The starting design is a 74-residue minibinder with three helices, modelled against the putative sugar-specific PTS system enzyme IIA of Listeria ivanovii. All the structures and effects on binding described here come from computer prediction, not from laboratory tests.

Target: MLFKKKRDLSIYSPFEAEIIPLINVPDPVFSQKLMGDGIGFIPSKDEIYMPFSGTINQVFPTKHAIGITTDSGIDALLHIGLETVELQGKGFDIHAKPGDKLKSGSLLGFVDLNFIDISGKEIISVLVFPENKNEIIIQTYGKVKGTEKIASFFN

Starting binder: MFSDVILLLESLVKDFPDDKQIKFAILIIERIIEKLEKRDKEDEEVKELLKIFKKLLKELKEKEEEREKEEEKQ

Predicted complex (target, then binder):
Amino acid sequence: MLFKKKRDLSIYSPFEAEIIPLINVPDPVFSQKLMGDGIGFIPSKDEIYMPFSGTINQVFPTKHAIGITTDSGIDALLHIGLETVELQGKGFDIHAKPGDKLKSGSLLGFVDLNFIDISGKEIISVLVFPENKNEIIIQTYGKVKGTEKIASFFN
Amino acid sequence: MFSDVILLLESLVKDFPDDKQIKFAILIIERIIEKLEKRDKEDEEVKELLKIFKKLLKELKEKEEEREKEEEKQ
Repeated sequence: MLFKKKRDLSIYSPFEAEIIPLINVPDPVFSQKLMGDGIGFIPSKDEIYMPFSGTINQVFPTKHAIGITTDSGIDALLHIGLETVELQGKGFDIHAKPGDKLKSGSLLGFVDLNFIDISGKEIISVLVFPENKNEIIIQTYGKVKGTEKIASFFN
Repeated sequence: MFSDVILLLESLVKDFPDDKQIKFAILIIERIIEKLEKRDKEDEEVKELLKIFKKLLKELKEKEEEREKEEEKQ
């Protein structure tokens, strides 16, 4: 019997941040993996980076969420902050546009972490893969620089 | 219940999202419902989440149908 060969996706941190497991995100839909497996972040810097090579498939009207499709066709959602849809785009300066093909580490834009905080919102952010059935292997918890490799999964 | 996924999807229902946003939201909700249907349906959190997501799915499918009819007129 031939072993099925897995393709590896490397995930690079979209933030300078503390990496946390998804179970620790204070949102039951994310923490229960209803949006798929993923990674939580507590950002320490305003920059937002592309977490893998792929295509921006959408930027939500409120700018707090970005849909990204990997080069192999897997959809991901980068959700910045919690309850931040209520800010209606305030505090976000997103440069990425639907259709952009970007390499990992490309600058997507900025989130004003201080503004999010003084607005009474959580800065905790998540990257999730709603269609992925394979588990994400997190290599690093704790503080990382933006664009540092932090995880992988096989598709 | 407080969830950013629910807030995000509710904002899409209230706005006039483009076709890609509607299709993405429908896909996400269908996946969420599928996962919830495999859980204990007597769990009160599961019941509440199913009710919320099924309502959102219905609303988004109505918007998808409206968008398709608008495209046919053009």

The binder's first two helices lie across a hydrophobic stretch of the target that includes V29, F30, L34, M35 and F60, while the third touches its V29 and Q32. Each step makes replacements in the binder and is compared with the baseline, the best design so far.

The first step is F24→P in helix 2, where the phenylalanine rests on the target's Q58 and F60. Which way does affinity shift? Downward, the prediction says. Proline makes no steady contact, and binder L12 and I28 lose contacts too. Removing the ring and disturbing the helix probably both contribute.

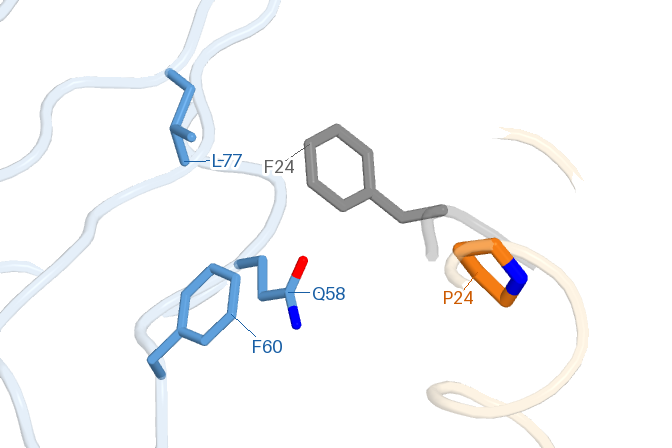
F24→P beside the target's Q58, F60 and L77, with the old side chain gray, the new one orange and target residues blue. Throughout, dashed lines are the polar contacts of just the one model drawn; only those that persist from model to model count as bonds in the text.

In helix 3, F53 lies against the target's V29. What does F53→K do to binding? It is predicted to impair it severely. No reliable bound arrangement emerges, perhaps because a charge is ill suited to this hydrophobic spot.

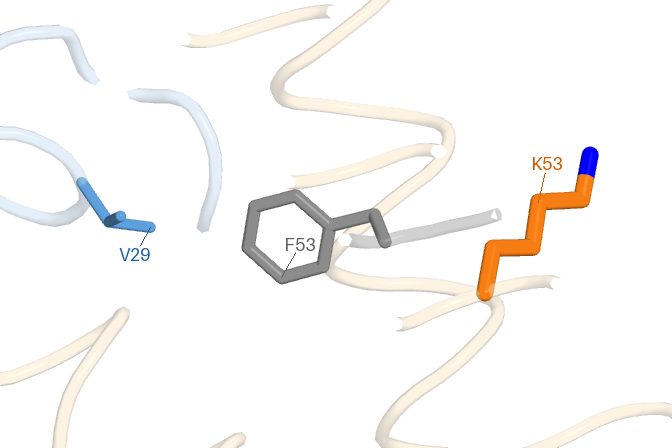
F53→K laid onto the earlier design's pose, near the target's V29.

V5 in helix 1 touches the target's V29, F30 and M35, and I32 in helix 2 touches its L34 and M35. With V5→S and I32→V, does the binder become less sticky? Yes, in the model. Serine keeps the same neighbours, but valine no longer reaches M35. Both offer less hydrophobic surface, so either could be responsible.

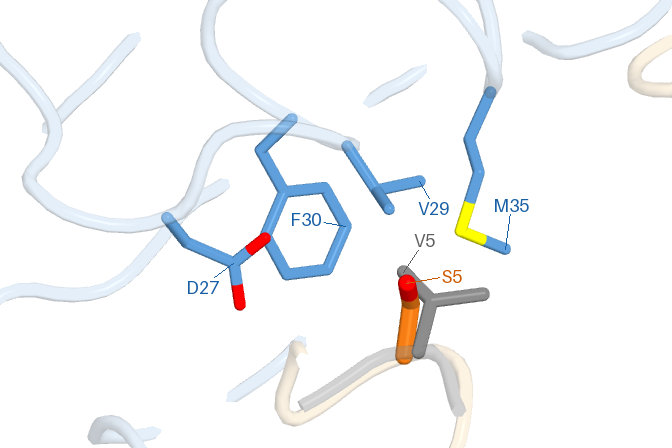
V5→S with the target's D27, V29, F30 and M35.

The next step pairs L12→V, where helix 1 meets the target's F60, with F53→I, next to its V29. Weaker or stronger? Predicted to be much weaker, with no dependable placement on the target. The two effects cannot be separated, though this second setback involving F53 suggests its ring matters.

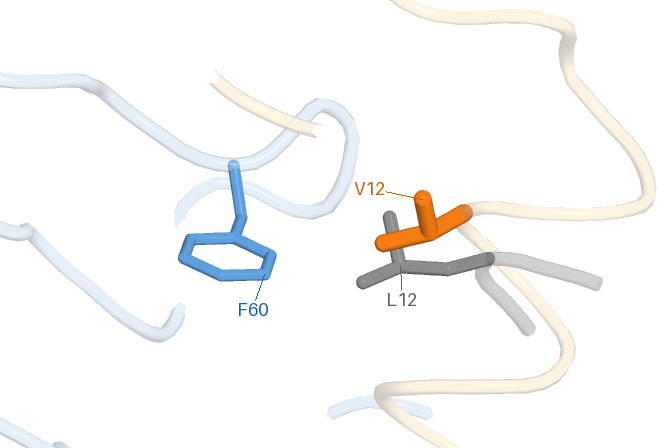
L12→V beside the target's F60.

Now come V5→I, S11→D, Q21→N and V46→T. V5 sits on the target's V29, F30 and M35, S11 grazes its V85, Q21 brushes its Q58 to P61, and V46 has no steady contact. Is binding gained or reduced? Reduced, by prediction. Isoleucine keeps valine's partners, aspartate settles against V85, asparagine only skims Q58, and threonine stays out of contact. Binder D4 also ends up near the target's like-charged E83, but no single cause stands out.

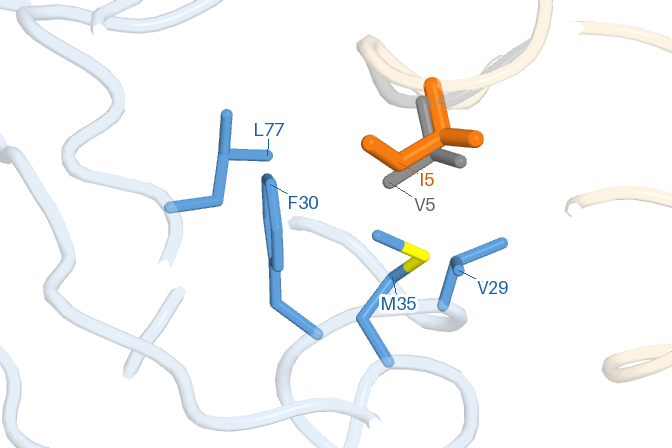
V5→I with the target's V29, F30, M35 and L77.

R39, in the loop after helix 2, hydrogen-bonds to the target's Q32. How does R39→Q change affinity? The model says it probably lowers it. The shorter glutamine only grazes Q32 and L34, so the lost bond is the likely reason.

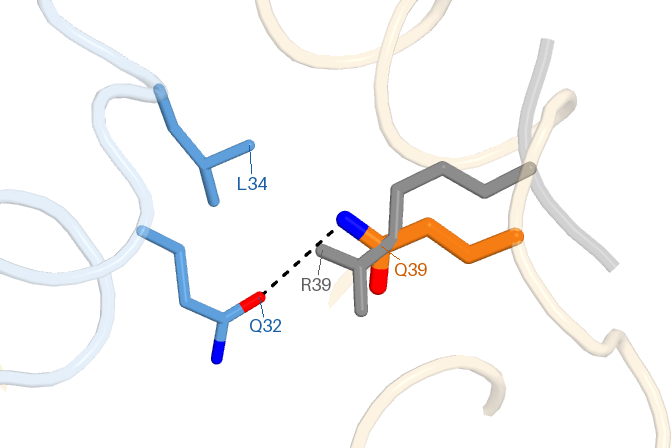
R39→Q near the target's Q32 and L34.

L7 in helix 1 leans on the target's V85. In which direction does L7→F move affinity? Downward, as computed. The ring still touches V85, and the contacts do not explain the drop.

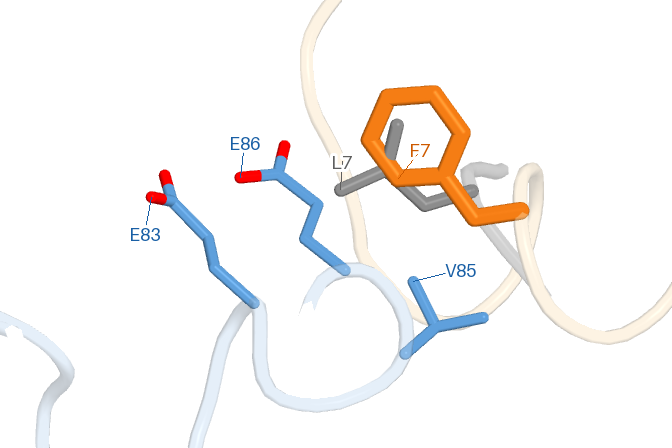
L7→F beside the target's E83, V85 and E86.

D4, at the start of helix 1, touches the target's H79 and L82 and hydrogen-bonds to the backbone of its E83. Its own backbone bonds to the target's D27, whose negative charge lies close to its own. What is the effect of D4→S? It enhances predicted binding. Serine keeps both bonds and adds another to D27, probably trading repulsion for attraction. S4 enters the baseline.

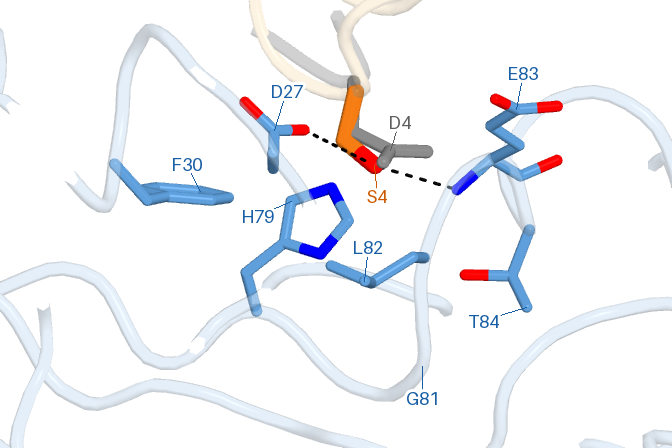
D4→S among the target's D27, F30, H79, G81, L82, E83 and T84.

L36 in helix 2 rests on the target's L34. Does L36→F make the binder less sticky? Yes, far less in the prediction. The ring still meets L34, but binder K35 and E45 lose their hydrogen bonds to the target while new contacts appear around its P61. The extra bulk may tilt the binder.

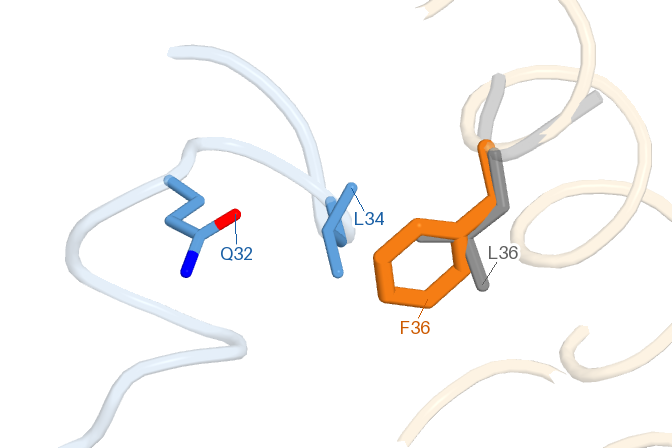
L36→F near the target's Q32 and L34.

L27 in helix 2 has no steady target contact in the current baseline. Is the binder weaker or stronger with L27→R? Stronger, the model says. Arginine forms salt bridges with the target's D75 and E131, so a long positive side chain appears to suit this acidic edge. R27 is carried forward.

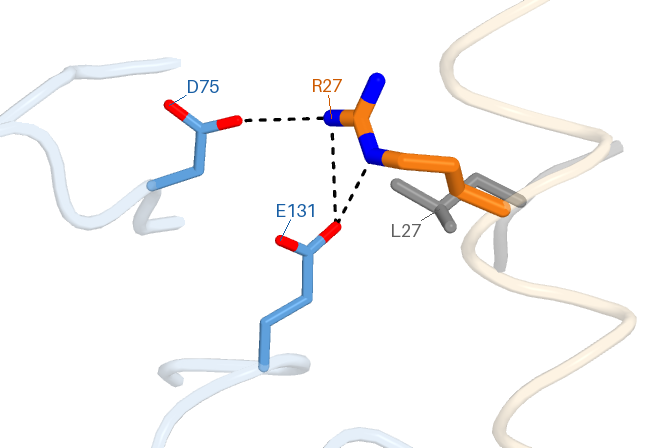
L27→R with the target's D75 and E131.

The next step combines F2→E, L7→F, K20→E and E45→A. F2 brushes the target's P28 and E83, L7 touches its E83, V85 and E86, K20 bonds to its N57 backbone, and E45 bonds to its Q32. Is binding gained or reduced? Predicted binding is reduced. Both hydrogen bonds disappear, F7 misses E86, and binder E2 sits near the like-charged E83. Any of these could contribute, and L7→F has already fared worse alone.

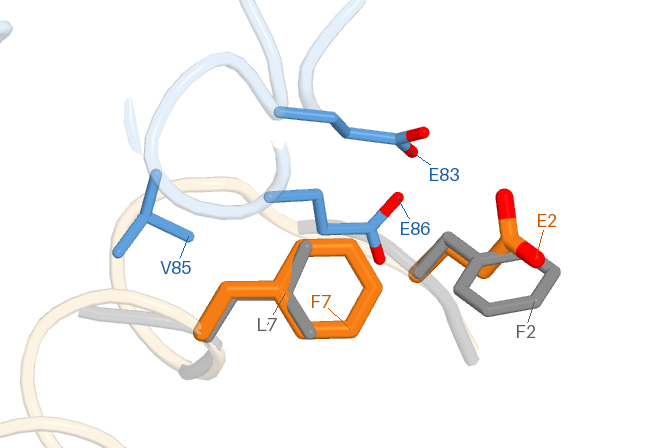
L7→F and F2→E near the target's E83, V85 and E86.

L8 in helix 1 touches the target's F60, while I29 in helix 2 has no steady contact. How do L8→F and I29→A change affinity? They probably raise it, according to the model. The new ring reaches H64 and A65 as well as F60, while alanine stays off the target. Fuller packing is a plausible reason, though neither replacement is tried alone. Both join the baseline.

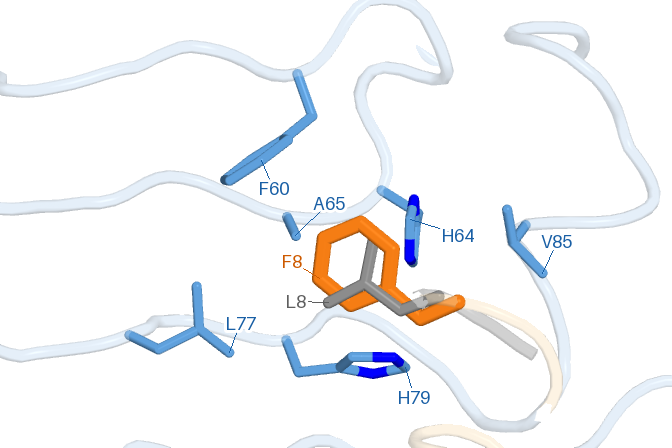
L8→F among the target's F60, H64, A65, L77, H79 and V85.

Consider S3→H, S4→H, S11→W and K20→A together. S3 and S4 both hydrogen-bond to the target's D27, S11 grazes its V85, and K20 meets its N57 and Q58. Where does affinity go? Sharply downward in the prediction, which finds no convincing complex. Three small serines become rings, so crowding is plausible, but K20's side chain is lost as well.

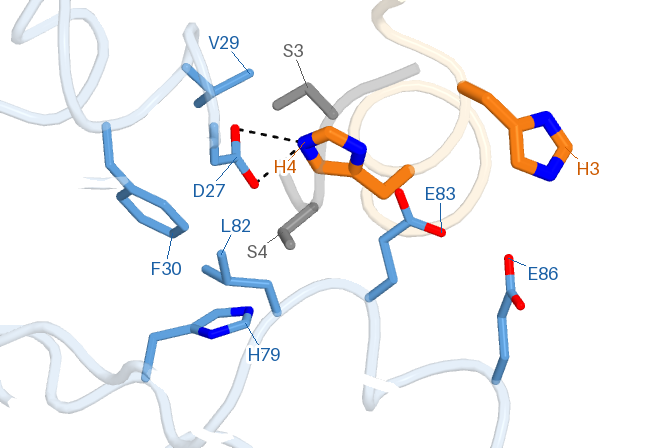
S4→H and S3→H with the target's D27, V29, F30, H79, L82, E83 and E86.

Another step makes F2→R, V5→L, K20→S and K35→W. F2 skims the target's P28 and E83, V5 touches its V29, F30 and M35, K20 meets its N57 and Q58, and K35 lies on its L34. What do these do to binding? They are predicted to impair it greatly. Arginine forms salt bridges with E83 and E86 but approaches the target's positive K121. Leucine misses F30, serine loses the N57 bond, and tryptophan stays on L34, while binder R39 loses a bond to Q32. These losses may together outweigh the new bridges.

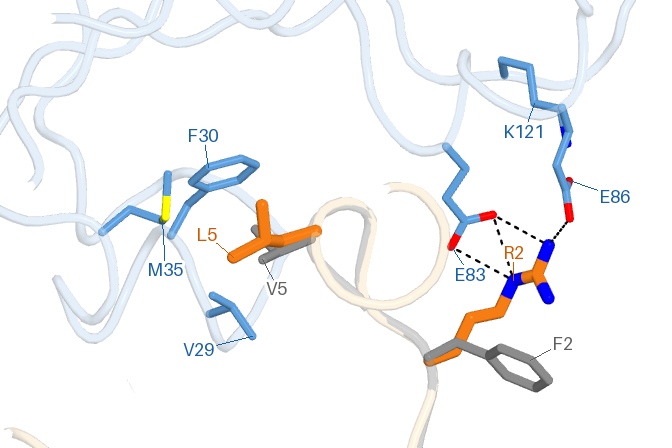
V5→L and F2→R with the target's V29, F30, M35, E83, E86 and K121.

R31 in helix 2 lies against the target's E131. With R31→K, is the binder less sticky? No, it is predicted to be about equally sticky. Lysine keeps the contact and the charge, which probably explains the tie. The baseline retains R31.

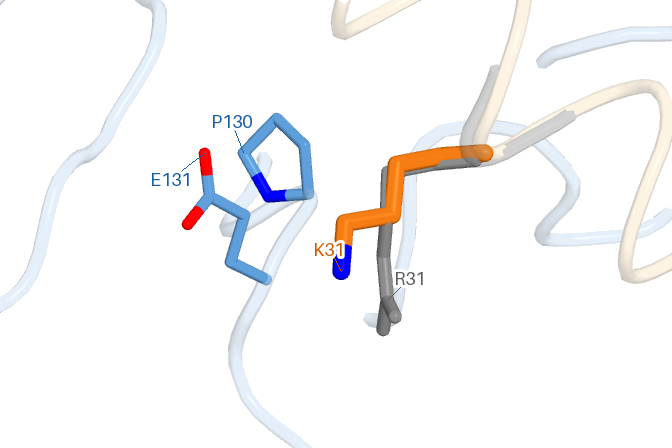
R31→K beside the target's P130 and E131.

Now take S11→D, Q21→S, I28→F and K35→R. S11 grazes the target's V85, Q21 touches its F60 and P61, I28 its M35 and P130, and K35 its L34. Weaker or stronger? Stronger, as modelled. Aspartate rests on V85 and hydrogen-bonds to Q88, serine bonds to Q58, and phenylalanine extends to L77. Arginine bonds to the backbone of L34, P130 and N132. The credit belongs to the group, especially as S11→D also appeared in a losing combination. All four are kept.

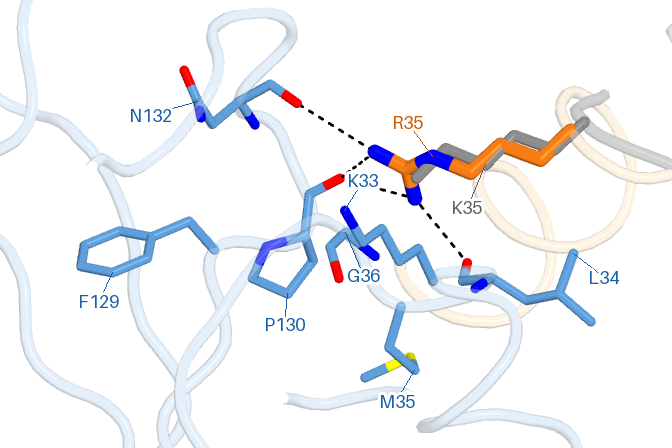
K35→R among the target's K33, L34, M35, G36, F129, P130 and N132.

This is the best design overall, predicted to bind far better than the start and with a confidently modelled interface. It carries D4→S, L8→F, S11→D, Q21→S, L27→R, I28→F, I29→A and K35→R.

Final binder: MFSSVILFLEDLVKDFPDDKSIKFAIRFAERIIERLEKRDKEDEEVKELLKIFKKLLKELKEKEEEREKEEEKQ

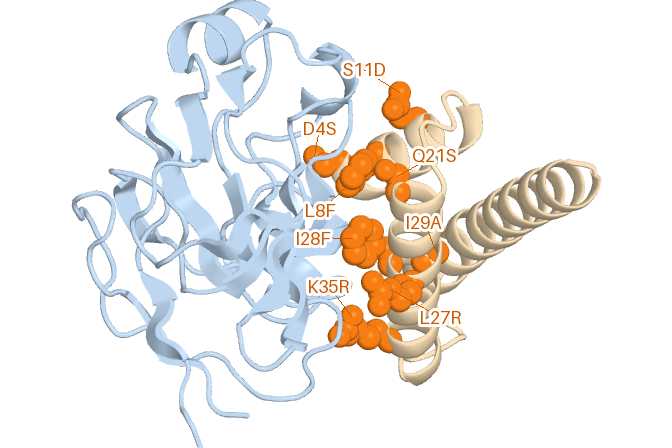
The whole final complex, with the target pale blue, the binder pale orange and side chains that differ from the start as orange spheres.

The predictions favor a hydrophobic centre with well-matched polar edges. In the centre, binder V5, I32, L36 and F53 cover the target's V29, F30, L34 and M35. Binder F8, L12 and F24 gather around its F60, and F28 reaches its M35, L77 and P130.

At the edges, they favor small hydrogen-bonding serines at binder positions 3 and 4, facing the target's D27. Its D75 and E131 suit positive side chains: arginine at 27, and arginine or lysine at 31. Binder R39 is worth keeping for its bond to Q32, while D11, S21 and R35 add hydrogen bonds that are supported only as part of a group.

The predictions argue against a negative charge at binder position 4, proline at 24, lysine at 53, and phenylalanine at 7 or 36. Every variant altering V5 or K20 also fares worse, though always alongside other replacements.